Q: A tail assembly chaperone presents a mostly helical site where hydrophobic side chains lie among polar and charged ones. How can a minibinder cover the greasy surface while satisfying the polar groups around it?

Target sequence: MREFTTSAKVAQQAGDGNKLPDVKFKLDKVEMTCRAPKDAQLAYLVAAASTSRTQEDQVAAVLDFFEQTLDPMSLRVFRKRLLDTDDEFDFSDAMGIFTHVVEEWSARPTGSGSDS

Starting binder: MSEQQRILLTNAIKLVRAQAKLHGLSPETFAEVERGLQEAQRIVDEAADEPDATEAIERVKRILDRALEIIRAN

Structure prediction before any mutation:
């Protein structure tokens, strides 16, 4: 008999020390929240980035990333704006947000940036 | 490779690095992961102007898959 136990129960008791923080950004005054990807979601991104040969595949890879990582309210706003033909928000903006979010997670604390 | 694919791969490398830093790997294990990630980034940078980067992209994928395997095993 095979049993699978998730680590979520252990992580819940130990706190949240082994997780990247949420990234918050504003899309025209609306605060948006991007949650850190789990290992499986990161593996999905690696696979998608490695197989995205056409522009359509590259668009899909970025949209899949956001579907997995934006909180539900942020995702609803994101999709509503992309689907509105009168809205200037388009894929180039989504790509910029993707890079920004990744840079926030990549920017480890340096301690510099204070005035003295 | 296309600019969009270069951005995708660069961001994937950055995310794997960020995850590795959180995982509490031993210094030796982290050095192995970091060496791989630096090689992956160099391959992306060198292939950025290549019209056919298929082989380079596959090498990057193998490096990133290996890095993720190391992270999961520790």
């Amino acid at each position: 008999m095979r049993e699978f136990t998730t680590s979520a129960k252990v992580a819940q008791q130990a706190g949240d020390g082994n997780k990247l923080p949420d990234v918050k950004f504003k899309l025209d005054k609306v605060e948006m929240t991007c949650r850190a990807p789990k290992d499986a979601q990161l593996a999905y991104l690696v696979a998608a980035a490695s197989t995205s040969r056409t522009q359509e595949d590259q668009v899909a890879a970025v949209l899949d990333f956001f579907e997995q990582t934006l909180d539900p309210m942020s995702l609803r706003v994101f999709r509503k704006r992309l689907l509105d033909t009168d809205d200037e928000f388009d894929f180039s903006d989504a790509m910029g947000i993707f890079t920004h979010v990744v840079e926030e997670w990549s920017a480890r604390p340096t301690g510099s940036g204070s005035d003295s | 490779m296309s600019e969009q694919q270069r951005i995708l791969l660069t961001n994937a490398i950055k995310l794997v690095r960020a995850q590795a830093k959180l995982h509490g790997l031993s210094p030796e294990t982290f050095a192995e992961v970091e060496r791989g990630l630096q090689e992956a980034q160099r391959i992306v940078d060198e292939a950025a102007d290549e019209p056919d980067a298929t082989e380079a992209i596959e090498r990057v994928k193998r490096i990133l898959d290996r890095a993720l395997e190391i992270i999961r095993a520790n």

A: It begins with its first and third helices against the site. The structures and outcomes here are computed and may not reflect real binding. Substitutions are always in the binder, and the residues they contact are the target's. Each variant builds on the incumbent, the best design so far.

Q: Binder Leu8 rests against target Ala49, Gln58, Ala61 and Phe98. Asn11 touches Phe98 and Val102 and hydrogen-bonds to Thr99, while Ala12 grazes Leu45 and Val46. After Leu8Phe, Asn11Asp and Ala12Gly, how well does it bind?

A: Probably less well. Asp11 keeps the hydrogen bond, but Phe8 loses Phe98, Gly12 has no steady partner, and the binder shifts. Ring bulk, added charge or glycine's flexibility could each be responsible.

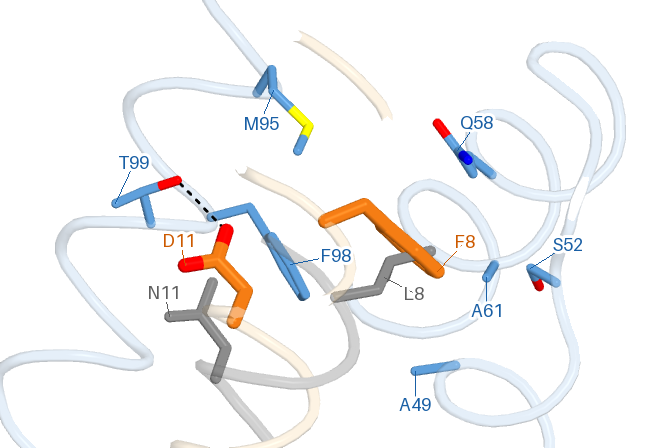
Leu8Phe and Asn11Asp near target Ala49, Phe98 and Thr99, with old side chains gray, new ones orange and target residues blue. Throughout, dashed lines are the polar contacts of just the one model drawn; some don't hold up in repeat predictions, and the text doesn't count them.

Q: Leu64, in the third helix, contacts Val46. I'm curious whether Leu64Ile holds the target more firmly.

A: No, just as firmly in the prediction, so Leu64 stays. Isoleucine also reaches Val46, suggesting either shape serves.

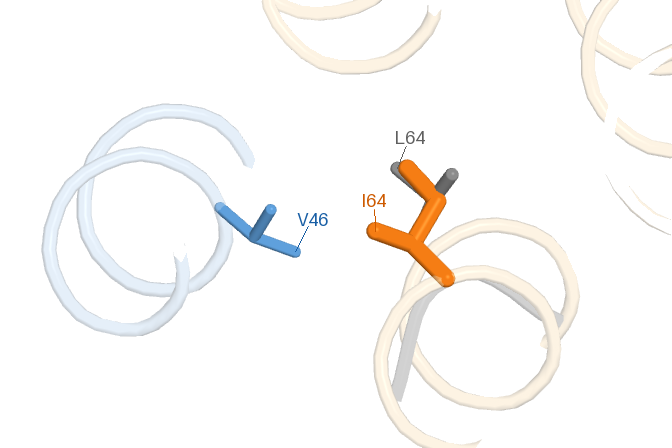
Leu64Ile beside target Val46.

Q: Ala18 sits against Leu20, and Lys61 against Ser50. Would Ala18Gly with Lys61Gln hurt the grip?

A: Yes, binding is expected to weaken. Gln61 still meets Ser50, but Gly18 only brushes the target. Losing a methyl group and some helix stability is the likelier cause.

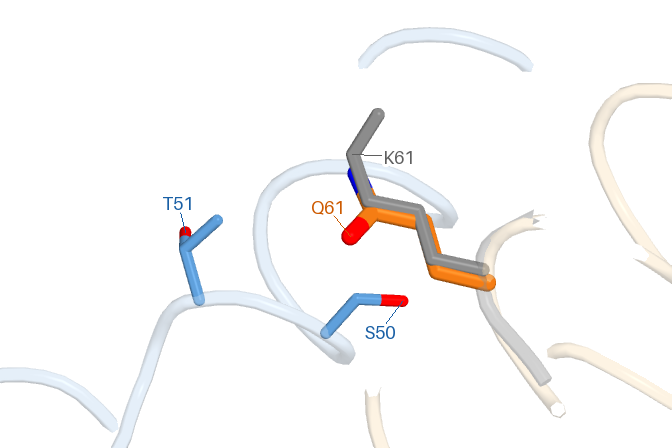
Lys61Gln near target Ser50 and Thr51.

Q: Along the first helix from Leu8, Leu15 touches Leu42, Val102 and Trp105, and Gln19 touches Leu42 and hydrogen-bonds to Asp39. Any benefit from Leu8Phe, Leu15Glu and Gln19Met?

A: None, they are a large predicted liability. No reliable bound arrangement emerges, so contacts can't explain it. A charge among Leu15's hydrophobic partners is one suspect.

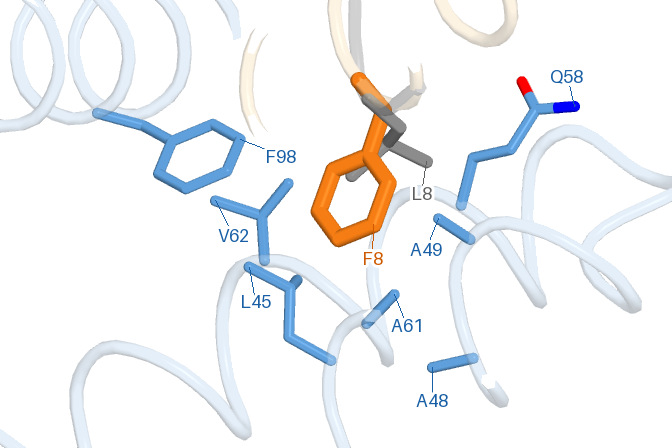
Leu8Phe, laid onto the earlier pose, near target Ala49, Ala61 and Phe98.

Q: Ile7 contacts Met95, and Lys61 contacts Ser50. Lys14 lies along Val102 and Ser106 and forms a salt bridge with Glu103. Is Ile7Trp, Lys14Asn and Lys61Asn an improvement?

A: No, a large predicted step backward. Trp7 hydrogen-bonds to Thr99 and Asn61 to Ser50, but binder Asn11 loses its Thr99 bond, and Asn14 loses the salt bridge. Those losses may outweigh the gains.

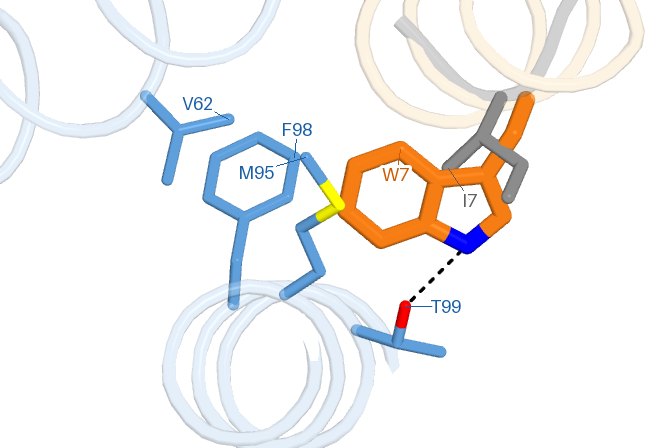
Ile7Trp among target Val62, Met95, Phe98 and Thr99.

Q: After Lys61Ser alone, replacing the side chain that leans on Ser50, how well does it bind?

A: Probably about as well, and the incumbent stands. Ser61 hydrogen-bonds to Ser50, perhaps making up for the lost packing.

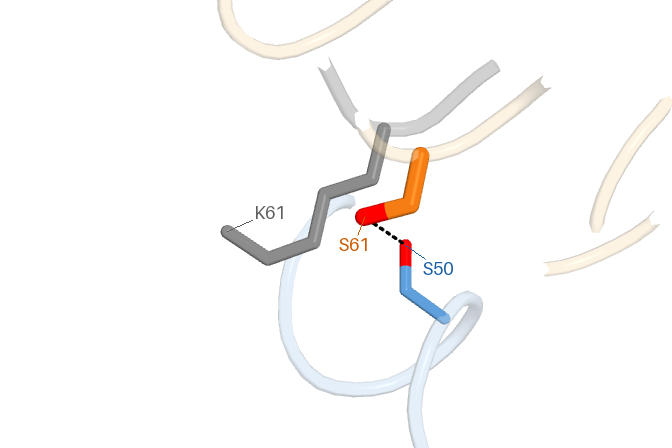
Lys61Ser beside target Ser50.

Q: Gln19 still meets Asp39 and Leu42, and Lys61 meets Ser50. Do Gln19Met and Lys61Arg leave the target more firmly bound?

A: Yes, more firmly in the model, and both carry forward. Met19 gives up the Asp39 bond but lies against Leu20 and Leu42, while Arg61 adds Ala47. Extra nonpolar contact plausibly helps, though neither substitution can claim sole credit.

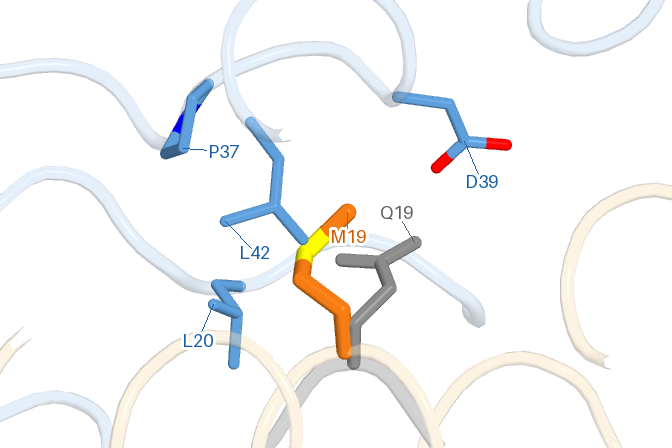
Gln19Met near target Leu20, Asp39 and Leu42.

Q: In the third helix, Thr54 hydrogen-bonds to Arg53, and Arg61 covers Ala47 and Ser50. Would Thr54Ile with Arg61Thr hurt?

A: Yes, weaker binding is predicted. Ile54 finds no steady partner, and Thr61 keeps only Ser50. The lost bond, the shorter reach or both may matter.

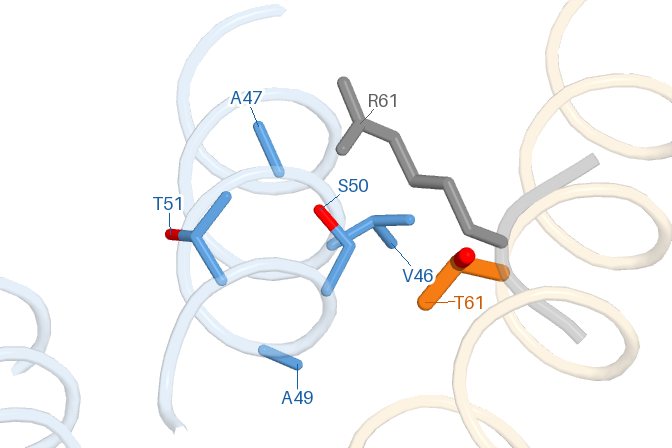
Arg61Thr near target Ala47 and Ser50.

Q: Asn11 touches Phe98, Thr99 and Val102 and hydrogen-bonds to Thr99. Any benefit from Asn11Leu?

A: None, it's a large predicted liability. Leucine keeps those neighbors but cannot make the hydrogen bond. This suggests that Thr99's hydroxyl needs a partner despite its greasy surroundings.

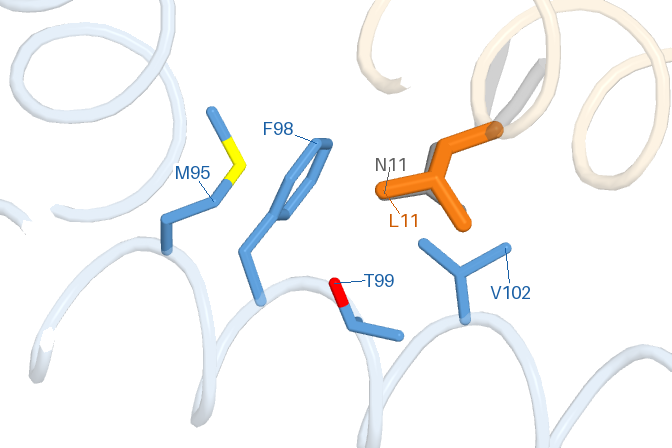
Asn11Leu near target Phe98, Thr99 and Val102.

Q: Leu8 sits among Ala49, Gln58, Ala61 and Phe98, and binder Glu58 skims Arg53. Is Leu8Tyr with Glu58Tyr an improvement?

A: No, it's predicted to be far worse. Tyr8 bonds to Leu45's backbone but leaves Gln58 and Phe98, and Tyr58 has no steady contact. Binder Ser2 and Gln5 each lose a hydrogen bond, so the ring at position 8 may displace the helix's start.

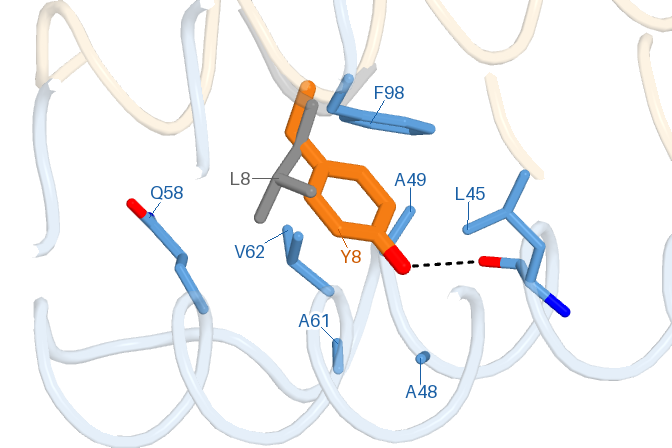
Leu8Tyr near target Leu45, Ala49 and Phe98.

Q: Leu9 contacts Ala49, Asp65 grazes Val46, and Leu68 covers Leu42, Ala43 and Val46. After Leu9Met, Asp65Met and Leu68Tyr, how well does it bind?

A: Probably less well. Neither methionine engages appreciably, and Tyr68 retains only Ala43. Thinner coverage of this hydrophobic helix face is a likely reason.

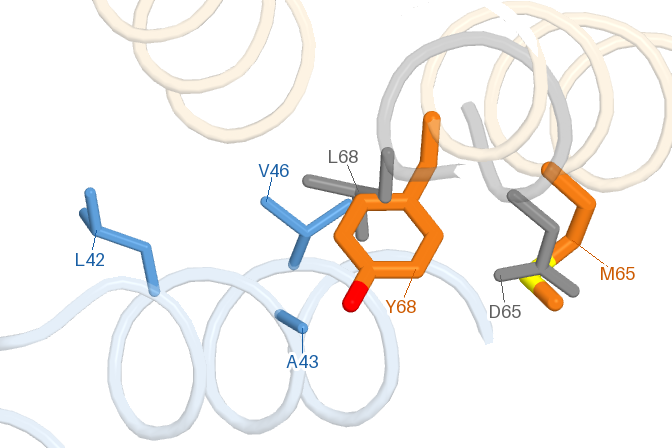
Leu68Tyr and Asp65Met near target Leu42, Ala43 and Val46.

Q: With Leu8 in its pocket, Val16 touches Leu42, and Met19 touches Leu20 and Leu42. Do Leu8Tyr, Val16Phe and Met19Gln hold the target more firmly?

A: No, far less firmly in the prediction. Phe16 adds Val46, but Gln19 trades Leu20 for a bond to Asn18's backbone. Tyr8 again bonds to Leu45, and binder Gln5 again loses its bond to Ala49, hinting that tyrosine fits awkwardly.

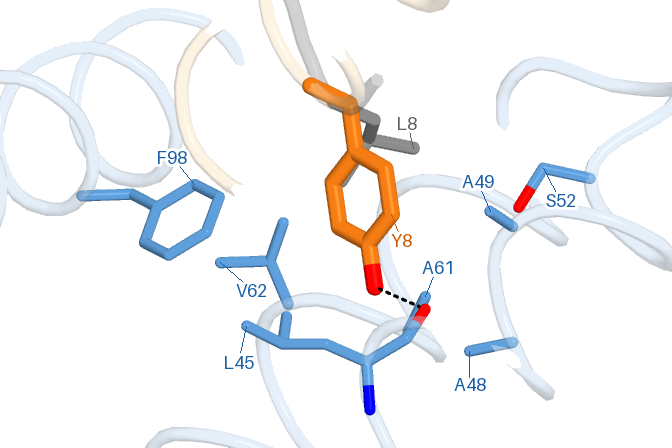
Leu8Tyr among target Leu45, Ala49, Val62 and Phe98.

Q: Ile7 rests on Met95, Asn11 bonds to Thr99, and Ile57 contacts Ser50. Would Ile7Trp, Asn11Met and Ile57Asp hurt the grip?

A: Yes, it's expected to weaken. Asp57 forms a salt bridge with Arg53, and Trp7 takes over the Thr99 bond, but the binder shifts and its Leu8 leaves Phe98. The new bonds apparently don't compensate.

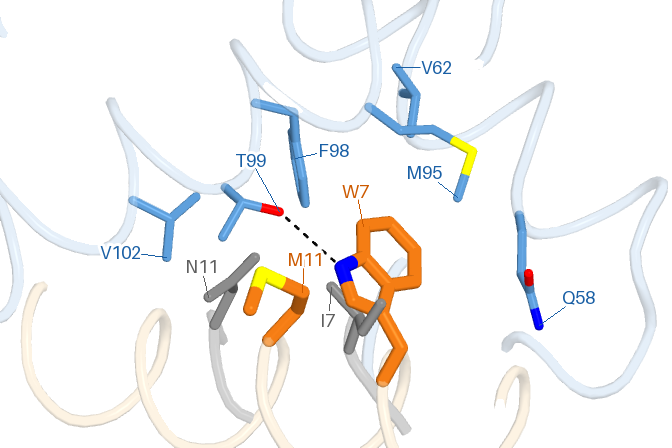
Asn11Met and Ile7Trp near target Met95, Phe98 and Thr99.

Q: Besides Leu8's pocket, there is Leu15's, lined by Pro37, Leu42, Phe65 and Trp105. His23, in a loop, brushes Asp39. Any benefit from Leu8Val, Leu15Pro and His23Asn?

A: None, the predicted loss is large, with no trustworthy pose to inspect. Proline could disrupt the first helix, and valine may underfill its pocket.

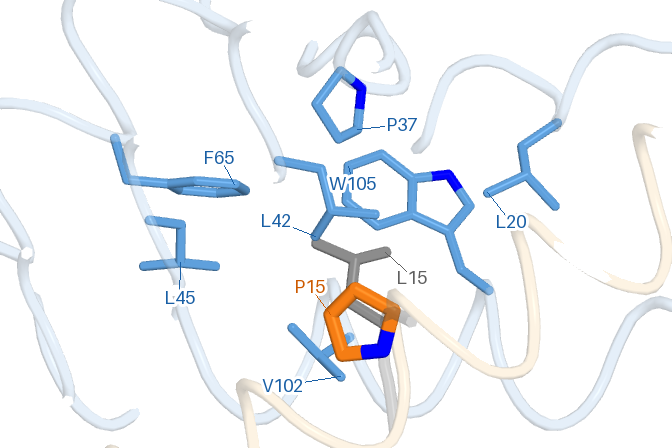
Leu15Pro, laid onto the earlier pose, near target Leu42, Phe65 and Trp105.

Q: Ser2 hydrogen-bonds to Gln58, Gln5 to Ala49's backbone, and Asn11 to Thr99. Is Ser2Asn, Gln5Asn and Asn11Ser an improvement?

A: No, a predicted step backward. Asn2 keeps its bond, but Asn5 and Ser11 lose theirs, probably because they are too short.

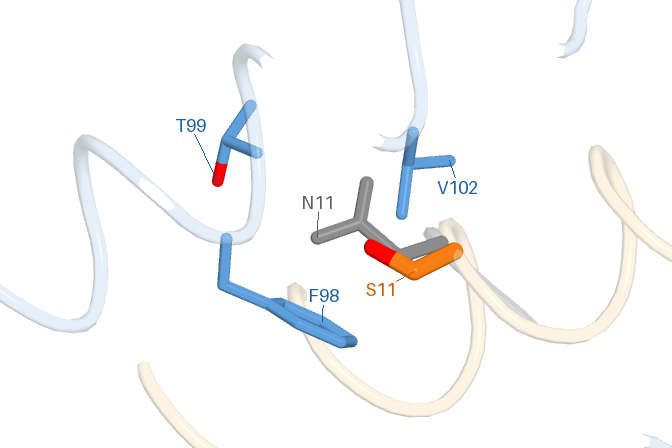
Asn11Ser near target Phe98, Thr99 and Val102.

Q: Leu8 still touches Ala49, Gln58, Ala61 and Phe98. After Leu8Met, how well does it bind?

A: Probably better, and it becomes the incumbent. Met8 leaves Ala61 but adds Val62 and Met95, although binder Ser2 and Gln5 each lose a hydrogen bond. A flexible, unbranched chain seems to fit this pocket better than leucine or the rings.

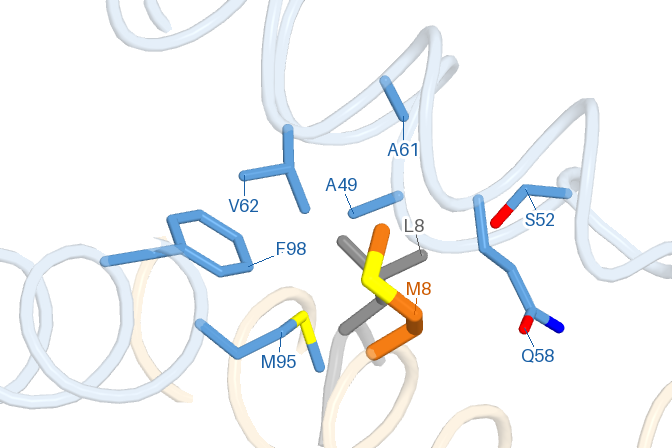
Leu8Met among target Ala49, Val62, Met95 and Phe98.

Q: Asn11 bonds to Thr99, Leu22 touches Asn18 and Lys19, and Asp45, in the second helix, has no steady partner. Do Asn11Met, Leu22Arg and Asp45Glu tighten the hold?

A: No, it's predicted to be much looser. Arg22 meets Leu20 and bonds to Lys19's backbone, and Glu45 stays unengaged. Met11 cannot keep the Thr99 bond, which makes it the main suspect given the leucine result.

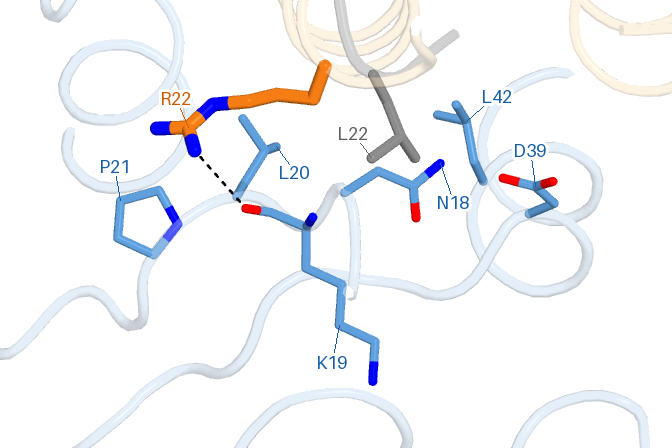
Leu22Arg near target Asn18, Lys19 and Leu20.

Q: Gln5 now hydrogen-bonds to Gln58 and Ser52's backbone. Would Gln5Leu hurt?

A: Yes, binding is expected to weaken. Leu5 only skims Ser52, Arg53 and Gln58, so this polar edge apparently offers little packing to replace the bonds.

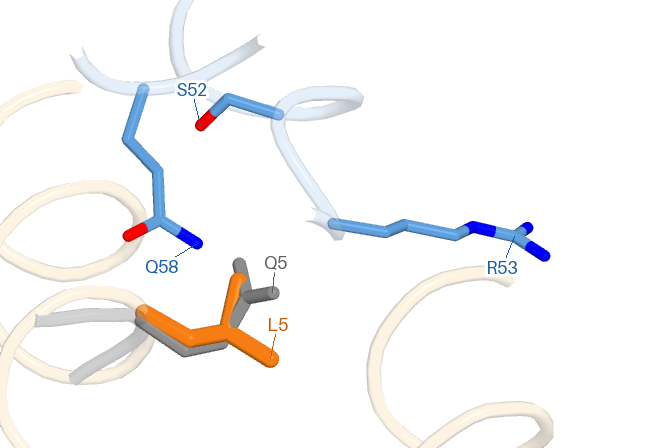
Gln5Leu near target Ser52, Arg53 and Gln58.

Q: Leu22 touches Asn18 and Lys19, and Phe30, in the second helix, has no steady contact. Arg61 meets Ser50 and Thr51, close to the like-charged Arg53. Any benefit from Leu22Arg, Phe30Arg and Arg61Gln?

A: Yes, a predicted benefit, and all three are kept. Arg22 reaches Leu20 and Lys38 and forms a salt bridge with Asp39. Gln61 bonds to Ser50's backbone and removes the charge near Arg53, while Arg30 stays off the target. Better charge matching is plausible, but the contributions can't be separated.

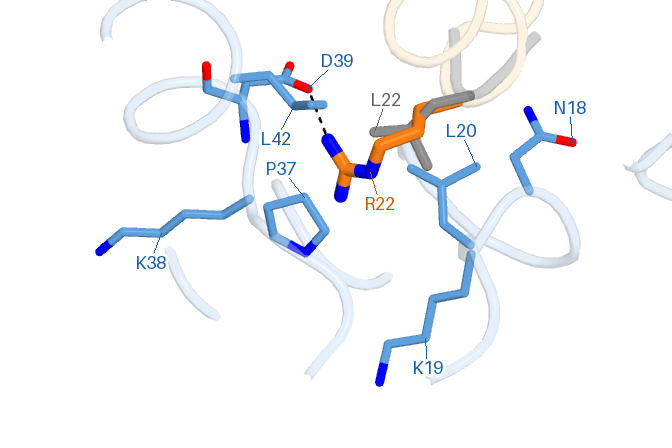
Leu22Arg near target Leu20, Lys38 and Asp39.

Q: Which design comes out best?

A: That one, with a confidently modelled interface and far better predicted binding than the start. It carries Leu8Met, Gln19Met, Leu22Arg, Phe30Arg and Lys61Gln.

Final binder: MSEQQRIMLTNAIKLVRAMAKRHGLSPETRAEVERGLQEAQRIVDEAADEPDATEAIERVQRILDRALEIIRAN

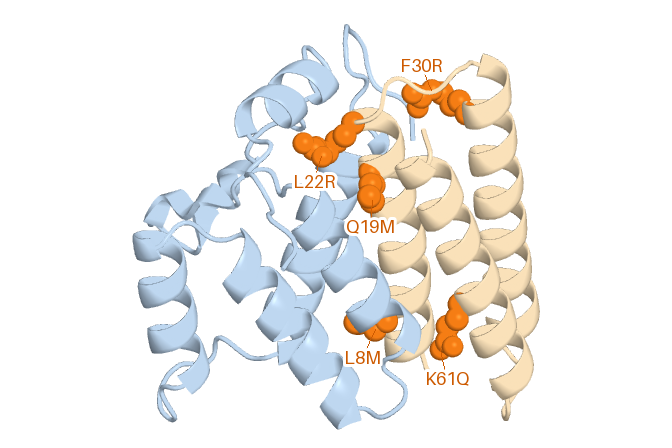
The final complex, with the target pale blue, the binder pale orange and side chains that differ from the start as orange spheres.

Q: What does this target want from a binder?

A: The predictions favor a first helix with flexible methionine at position 8, against target Val62, Met95 and Phe98, and asparagine at 11, bonded to Thr99. Gln5 suits the polar edge by Ser52 and Gln58. Evidence from combined substitutions also supports binder Leu15 and Met19 on hydrophobic surface, with Lys14 and Arg22 facing target Glu103 and Asp39.

On the third helix, they favor aliphatic side chains at 64 and 68 over target Val46, and tolerate several polar residues at 61, where glutamine avoids a like charge near Arg53. They disfavor hydrophobic replacements at 5 and 11. Less certainly, they argue against rings at 7 and 8, charge or proline at 15, and glycine within the first helix.